The target is shikimate kinase.

Target sequence: MTTGKDSAGAPDFTPHRPIVVIGPMAVGKSVIGAELARVLGIDFFDSDQKIVAKHGPVPGIFAAKGEHHFRQLEARAIADVLDAAKPKAVVLSLGGGAVLDSGTQQLLARTTVVFLSAEVDTVKERITRNTGRPLLAADPVATWQRLAAARGPVYARLADITLDVSKSNVPQLVERLIRLLADESRKENSAS

Starting minibinder sequence: SSEKEKKKLREAFAYLLAAAKFQKDEGKNVKDADLLEKMLKIYIDALDNGEDIDEKIIKKGAKYFKKINEETQIAIIMMILMYFLQ

This is the structural model for those sequences.
């Protein structure tokens, strides 16, 4: 019997590094990330919300300065959150395209990266309801699938932990994620 | 529900229309920007008249959207999704 207390059902994991949540849009990164942070008793940030709060809605940024400028703002916001948090751990959720920036990928090497994946059926209603019907005569589900597939190899390569969100509610996902994070922390300590 | 979604959609269209104008002023993607502007005016006019954007109105806009370069189509859809899903 170990001298530690039983950790079943209670959060006994204390993160030492930022926890960064990545994955396609609509999979619940901010909802799951915010609840994870609440349970762990640490701060939560959302890179898209940081950008929107300072610069306004994304279509407005694209209109004024273009997508390339948005990606520069995005990379800066991520770096600023991670720098300002030191030495404390935080939970930070990223926009779906943020991981394509090489500078951001380098910063993530010093974090614990959680990839939230989902089957398309899990996100389909959320995508179609929020955009209404295909108001632009576009297929937003097909576009989501295309982006998720194209970016999937990058998410998988960067991830320390992969969690499929398709068949669970937020409390169940956070409980599983805490256990996975604790396991990941033990592996890191054992390897050193 | 539906009225809140219409208001938010109207705002998204207004931002995209401003983006189209900006690109035309910069001389970039002028043909795609013209097509996007024509489509958005159809949808904005419908919303401003208190109409739903139904299949008939979508069909009118679709003829312009389908002529837009595929890469630009994807960017437009992505911006709409990001606007609504935040």
């Amino acid at each position: 019997m170990t001298t530690g207390k039983d950790s079943a059902g209670a959060p006994d994991f204390t993160p030492h590094r930022p926890i960064v949540v990545i994955g396609p849009m609509a999979v619940g990164k901010s909802v799951i990330g915010a609840e994870l942070a609440r349970v762990l008793g640490i701060d939560f940030f959302d890179s898209d919300q940081k950008i929107v709060a300072k610069h306004g809605p994304v279509p407005g940024i694209f209109a004024a300065k273009g997508e390339h400028h948005f990606r520069q703002l995005e990379a800066r916001a991520i770096a600023d959150v991670l720098d300002a948090a030191k030495p404390k751990a935080v939970v930070l959720s990223l926009g779906g395209g943020a991981v394509l920036d090489s500078g951001t990928q380098q910063l993530l090497a010093r974090t614990t990266v959680v990839f939230l994946s989902a089957e398309v059926d899990t996100v389909k209603e959320r995508i179609t309801r929020n955009t209404g019907r295909p108001l632009l005569a576009a297929d937003p589900v097909a576009t989501w699938q295309r982006l998720a597939a194209a970016r999937g190899p990058v998410y998988a390569r960067l991830a320390d932990i992969t969690l499929d969100v398709s068949k669970s509610n937020v409390p169940q996902l956070v409980e599983r994620l805490i256990r996975l994070l604790a396991d990941e922390s033990r592996k890191e300590n054992s390897a050193s | 529900s539906s009225e809140k979604e219409k208001k938010k959609l109207r705002e998204a269209f207004a931002y995209l229309l401003a983006a189209a104008k900006f690109q035309k002023d910069e001389g970039k993607n002028v043909k795609d920007a013209d097509l996007l502007e024509k489509m958005l005016k159809i949808y904005i006019d419908a919303l401003d008249n208190g109409e739903d954007i139904d299949e008939k109105i979508i069909k009118k806009g679709a003829k312009y959207f389908k002529k837009i370069n595929e890469e630009t189509q994807i960017a437009i859809i992505m911006m709409i999704l990001m606007y609504f899903l935040q």

Nothing here is measured: all structures and effects on binding are computed predictions.

The first mutant carries Glu70Lys in the binder's fourth helix, where the glutamate forms a salt bridge with target Arg146. The calculation finds little difference from the parent sequence, meaning the best design so far, and the mutation is not kept. Lys70 makes no steady contact with the target. Since even a charge reversal is tolerated, this salt bridge probably contributes little.

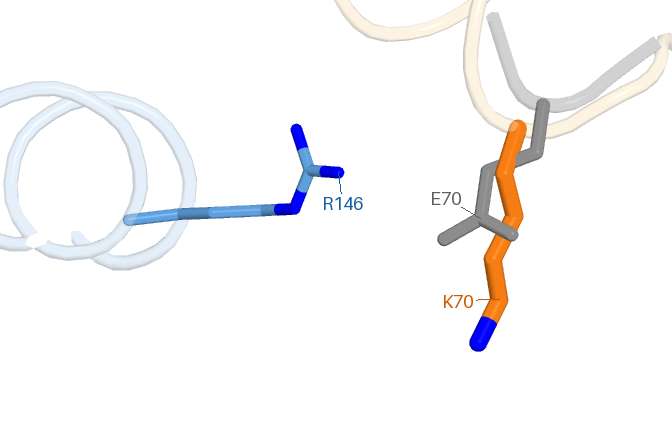
Glu70Lys beside target Arg146, with the old side chain in gray, the new one in orange and the target residue in blue. Here and below, any dashes link polar atoms that lie close in one sampled model; the text goes by what most predictions agree on, which may be fewer bonds.

Ile77Tyr, Met79Leu and Ile80Met change the fourth helix together. In the parent sequence, Ile77 touches target Ala138, Pro140 and Thr143, Met79 touches target Pro59 and Phe62, and Ile80 touches target Leu136. The set is predicted to diminish binding and is dropped. The binder can no longer be placed reliably. A tyrosine may be too bulky at position 77, but the three effects cannot be separated.

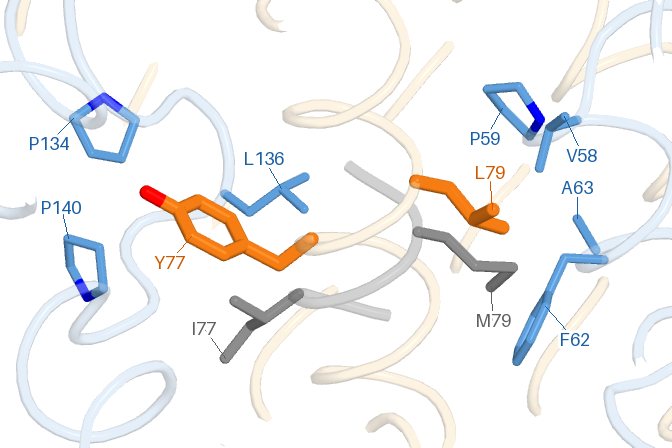
Ile77Tyr and Met79Leu among target residues including Pro59, Phe62, Leu136 and Pro140.

Leu81Phe replaces a fourth-helix leucine that rests against target Met25 and Pro140. The mutant is expected to be a weaker binder, so leucine stays. Its position on the target becomes uncertain. Both side chains are hydrophobic, which suggests that the trouble lies in the size or rigidity of the ring.

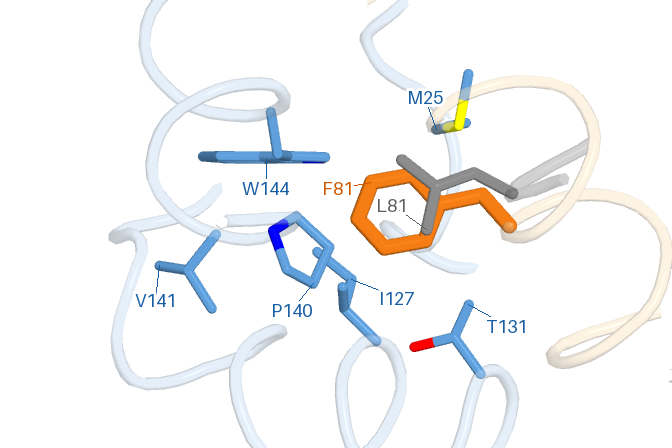
Leu81Phe laid onto the parent's pose, near target Met25, Ile127, Pro140 and Trp144.

In the second helix, Tyr43Ala changes a residue that lies against target Leu135 and Leu136 and hydrogen-bonds to the Leu135 backbone. The calculation disfavors it, and tyrosine is retained. No dependable binding arrangement emerges. Alanine has neither the reach nor a side-chain hydrogen-bond donor, and either loss could matter.

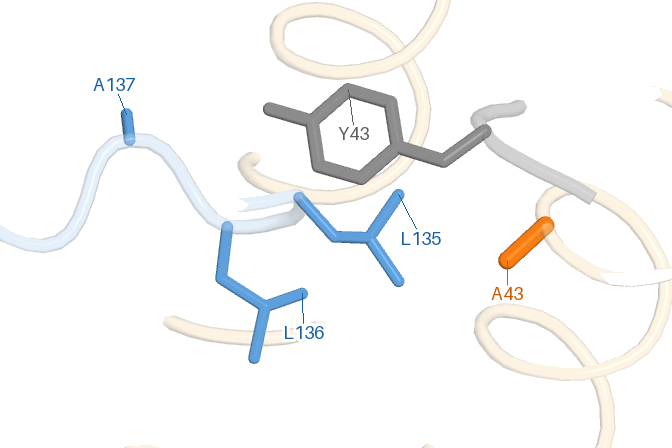
Tyr43Ala with target Leu135, Leu136 and Ala137.

Phe84Pro falls near the end of the fourth helix, where the phenylalanine meets target Asn130 and Thr131. The result is a predicted loss, leaving the parent sequence unchanged. The modelled complex is too uncertain to assign contacts. Proline removes the aromatic surface and lacks the backbone NH used in helical hydrogen bonding, so both packing and helix shape may suffer.

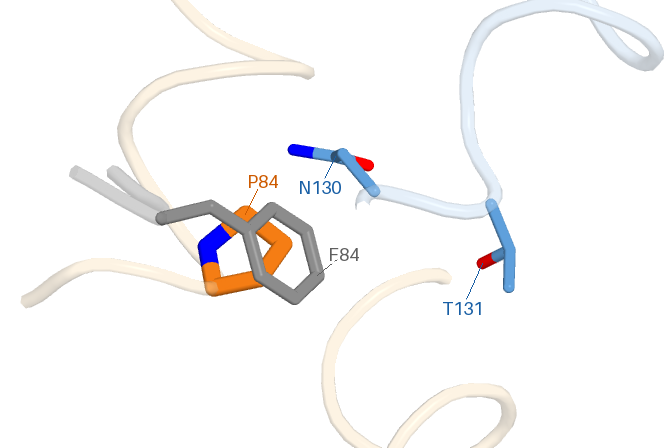
Phe84Pro next to target Asn130 and Thr131.

Ala19Phe alters a first-helix residue in contact with target Ala63. It is predicted to boost binding greatly, and this mutant becomes the parent sequence. Phe19 still touches Ala63, but contacts move elsewhere: binder Leu9 and Tyr43 gain target Pro134, and binder Phe13 gains target Leu135. Meanwhile, binder Ile53 and Ile58 leave Leu135, and binder Met39 leaves target Leu136. The ring probably covers the small target alanine more fully and may adjust how the whole binder sits.

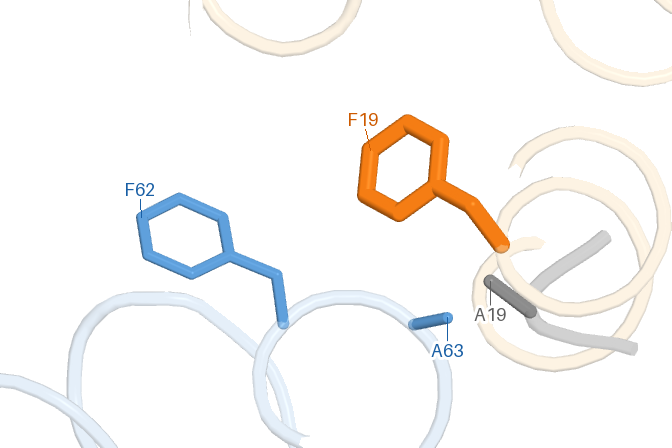
Ala19Phe with target Phe62 and Ala63.

Met79Ile changes a side chain that now lies against target Pro59, Phe62 and Ala63. The calculation favors the mutation, which is carried forward. Ile79 keeps Phe62 and Ala63. Along the same binder helix, Ile74, Met78 and Ile80 pick up target Arg146, Phe62 and Thr131, respectively, while Leu81 loses target Ile127. A shorter, less flexible hydrophobic side chain may let the neighboring residues settle closer to the target.

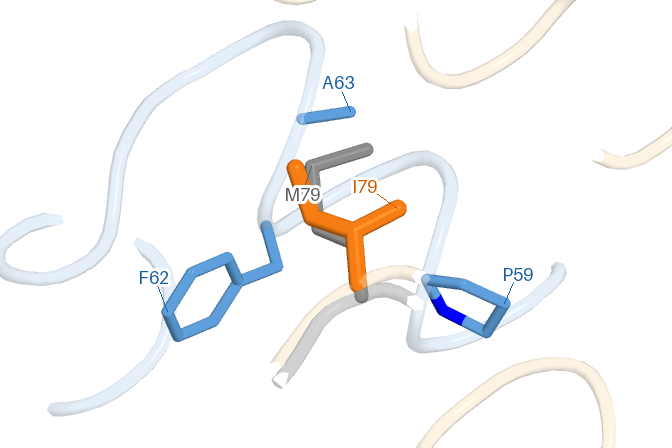
Met79Ile against target Pro59, Phe62 and Ala63.

Leu81Ile swaps the leucine touching target Met25 and Pro140 for its isomer. This is predicted to be harmful and is set aside. Ile81 retains both partners, but binder Met78 trades target Phe62 for Met25, and binder Met82 and Leu85 lose target Val58 and Ile127, respectively. Branching nearer the backbone may nudge the helix out of place. Taken with the phenylalanine mutant, this suggests a site sensitive to shape.

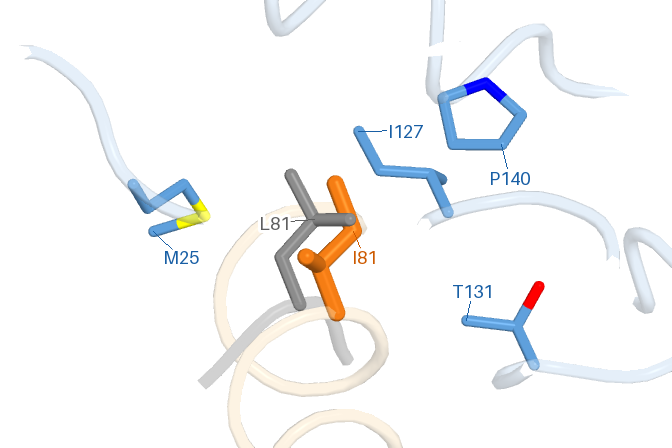
Leu81Ile among target Met25, Ile127, Thr131 and Pro140.

Phe84Met replaces the ring that contacts target Asn130, Thr131 and Leu135 in the parent sequence. The predicted loss is large, and phenylalanine remains. Met84 only grazes Asn130, and the binder shifts, with its first helix giving up contacts to target Gly60, Ala64 and Pro134. Methionine suits a helix well, so the likely deficit is the broad, flat surface that a ring lays against this stretch of the target.

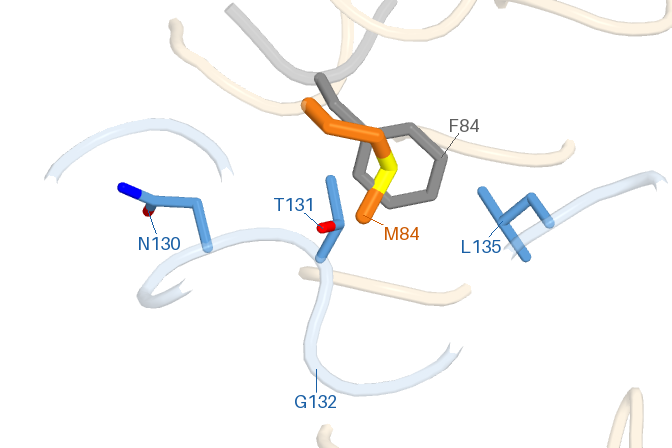
Phe84Met with target Asn130, Thr131, Gly132 and Leu135.

One position along, Leu85His changes a residue that touches target Arg126, Ile127 and Asn130. The mutant is expected to be a much weaker binder and is discarded. It adopts a different pose, with His85 against target Leu147. Leucine can pack with isoleucine and the hydrocarbon part of arginine, and a polar ring probably substitutes poorly in that role.

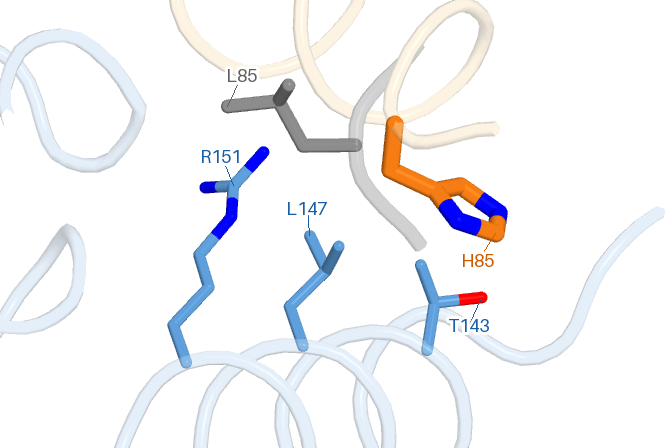
Leu85His near target Thr143, Leu147 and Arg151, with the old binder laid onto the new pose.

The next mutant combines Leu9Pro and Ala18Met in the first helix with Leu81Gln. Beforehand, Leu9 touches target Pro134, Ala18 just brushes target Ala63, and Leu81 meets target Met25 and Pro140. The combination is disfavored by the calculation and goes no further. Pro9 now contacts target Leu135 and Met18 reaches target Ala64, while Gln81 keeps only Met25 and binder Ile77 also loses Pro140. A proline within a helix and a polar amide at a hydrophobic site are both plausible causes, though neither is tested alone.

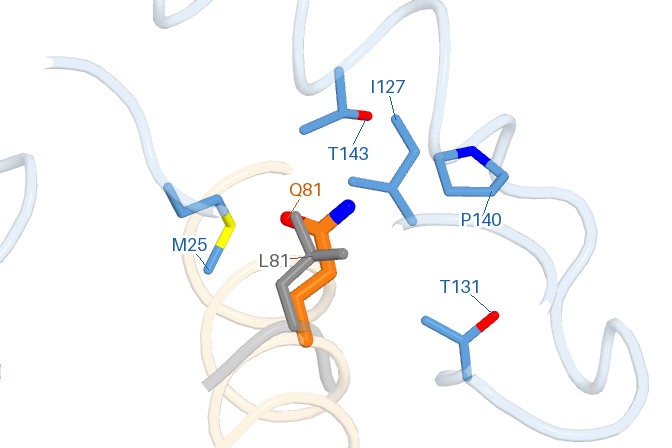
Leu81Gln with target residues including Met25, Pro140 and Thr143.

Tyr83His exchanges one ring for another at a fourth-helix position facing target Pro59. It is predicted to be helpful and joins the parent sequence. His83 still rests on Pro59. Binder Phe84 gains target Gly132, while binder Ile74 and Ile80 lose target Arg146 and Thr131, respectively. The smaller ring may fit more easily beside the proline, but the contacts do not clearly explain the gain.

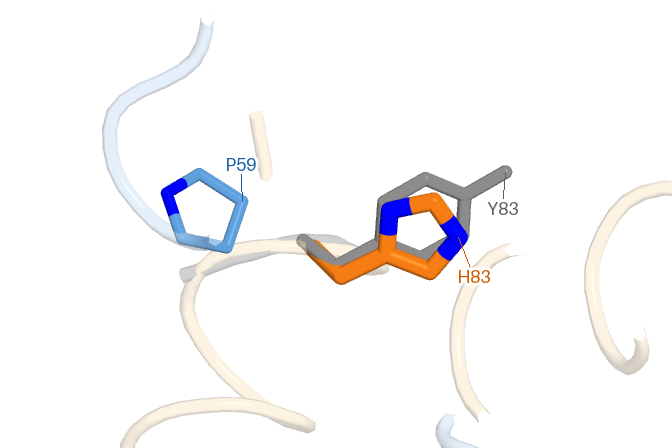
Tyr83His beside target Pro59.

Leu85Ile alters the leucine that now contacts target Arg126 and Ile127. Predicted binding is about the same, so the parent sequence stands. Ile85 keeps Ile127 and touches target Ala26 in place of Arg126. Set against the histidine mutant, this suggests that position 85 needs aliphatic character but is less particular about branching than position 81.

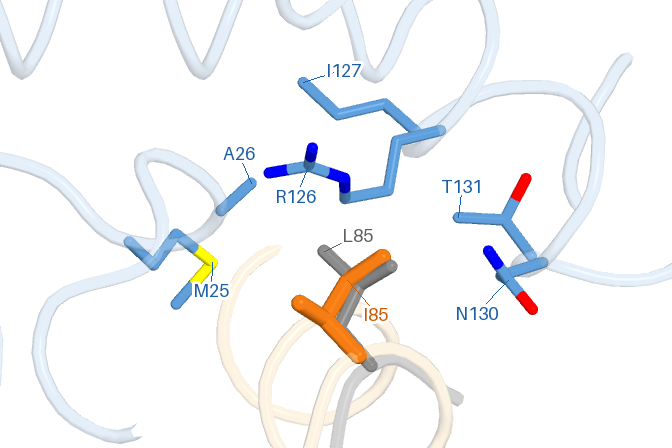
Leu85Ile among target residues including Ala26, Arg126 and Ile127.

Phe13Leu, Leu81Arg and Leu85Glu come as a group. The first-helix Phe13 touches target Leu135, Leu81 touches target Met25 and Pro140, and Leu85 touches target Arg126 and Ile127. Together they are predicted to diminish binding, and none is kept. The binder docks differently, leaving Leu13 without a stable partner. Arg81 forms salt bridges with target Asp48 and Glu74 and lies against target Phe70, but sits near the like charge of target Arg71. Glu85 pairs with target Arg71 and Arg151. These new salt bridges apparently do not repay the loss of the original hydrophobic packing, although no single mutation can be blamed.

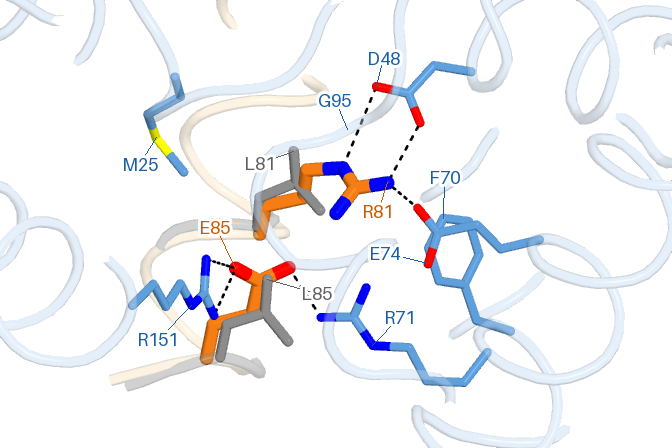
Leu81Arg and Leu85Glu near target Asp48, Arg71, Glu74 and Arg151, with the old binder laid onto the new pose.

Tyr43Gln, Ile77Val and Ile80Val make three side chains smaller. In the parent sequence, Tyr43 meets target Pro134, Ile77 meets target Ala138, Pro140 and Thr143, and Ile80 meets target Leu135. The set is predicted to be harmless but offers no advantage and is not adopted. Gln43 hydrogen-bonds to the Pro134 backbone, Val77 loses only Ala138, and Val80 keeps Leu135. The valines seem to preserve enough packing, and glutamine, unlike alanine, is long and polar enough to engage the target backbone.

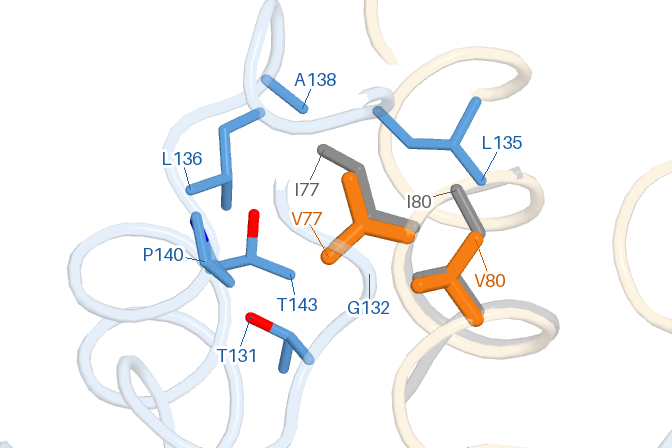
Ile77Val and Ile80Val with target residues including Leu135, Ala138, Pro140 and Thr143.

Met82Leu changes a fourth-helix residue nestled against target Val58, Pro59 and Phe62. The outcome is a predicted loss, so methionine stays. Leu82 touches the same residues, and binder Ile74 regains target Arg146, so the contacts do not account for the result. Possibly the unbranched methionine follows this surface more closely.

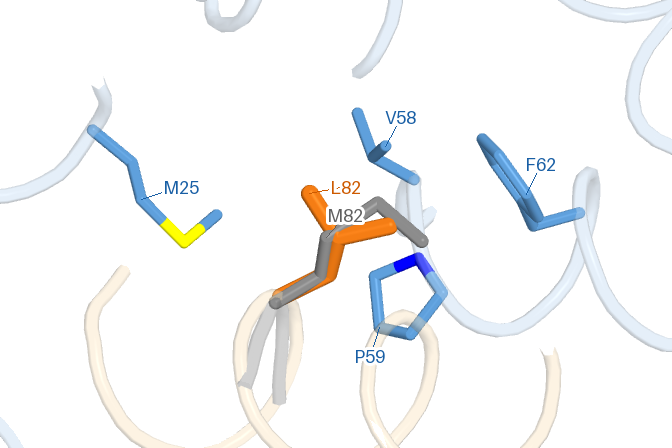
Met82Leu with target Met25, Val58, Pro59 and Phe62.

Another mutant joins Phe65Trp in the third helix with Ala75Lys and Phe84Tyr in the fourth. Phe65 rests on target Ala138, Ala75 has only glancing contact with target Phe62, and Phe84 lies along target Asn130, Thr131 and Gly132. It is expected to be a stronger binder, and all three mutations enter the parent sequence. Trp65 stays on Ala138, Lys75 skims target Phe62 and Glu67, and Tyr84 adds target Leu135 to the earlier partners. Elsewhere, binder Ile74 gains target Thr143 and binder Phe13 loses Leu135. The larger aromatic side chains may cover the target better, but the credit belongs to the set.

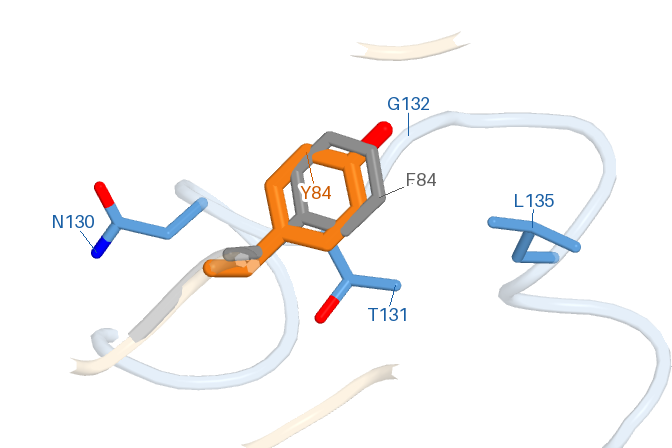
Phe84Tyr alongside target Asn130, Thr131, Gly132 and Leu135.

Phe22Arg replaces a first-helix ring lying over target Ala64, Lys65 and Gly66. The calculation is essentially indifferent, and phenylalanine is retained. Arg22 keeps Ala64 and Lys65 and hydrogen-bonds to the backbone of target Ala63, while binder Glu70 and Ile74 lose their packing against target Arg146 and Thr143, respectively. Arginine's long chain and new hydrogen bond may roughly make up for the ring.

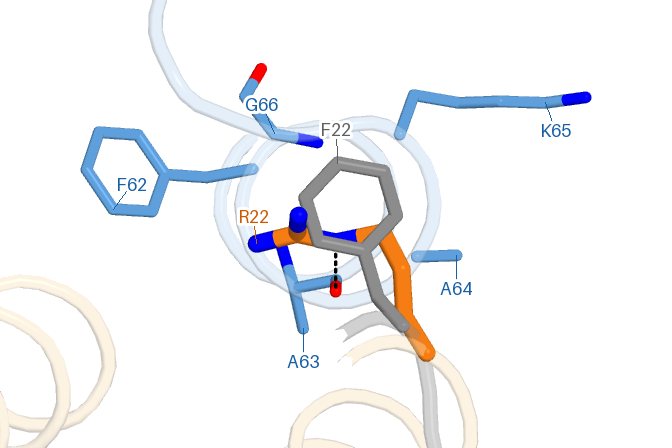
Phe22Arg beside target residues Phe62 through Gly66.

The best design overall carries Ala19Phe, Phe65Trp, Ala75Lys, Met79Ile, Tyr83His and Phe84Tyr. It is predicted to bind far better than the starting sequence, and its interface is modelled with confidence.

Final sequence: SSEKEKKKLREAFAYLLAFAKFQKDEGKNVKDADLLEKMLKIYIDALDNGEDIDEKIIKKGAKYWKKINEETQIKIIMIILMHYLQ

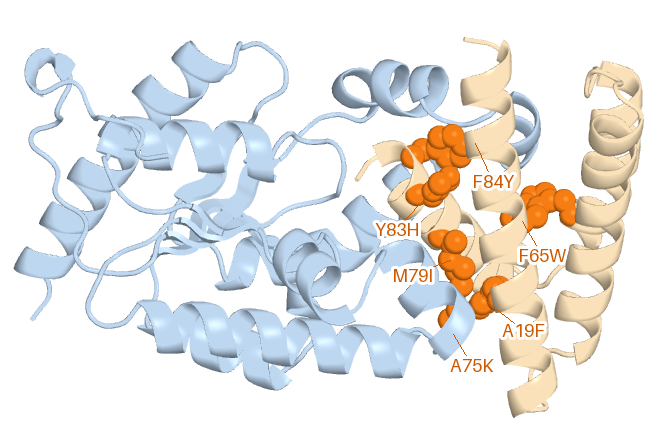
The whole final complex, with the target in pale blue, the binder in pale orange and the side chains that differ from the start as orange spheres.

For this target, the predictions favor a largely hydrophobic fourth helix that spans target Met25, the Val58 to Ala63 patch and the Arg126 to Leu147 stretch. On the binder, they prefer isoleucine at 79, leucine at 81, methionine at 82, histidine at 83, an aromatic ring at 84, and leucine or isoleucine at 85. In the first helix, phenylalanine at 19, over target Ala63, gives the largest predicted gain. Binder Trp65, Lys75 and Tyr84 are supported only as a group. There is more latitude at binder positions 22 and 70, and valines at 77 and 80 are tolerated together with glutamine at 43.

The predictions argue against polar or charged side chains at binder positions 81 and 85, even when they offer salt bridges, and against proline in the contacting helices, alanine at 43 or loss of the ring at 84. At 81 and 82, even conservative hydrophobic swaps are disfavored, so side-chain shape appears to matter along with hydrophobicity.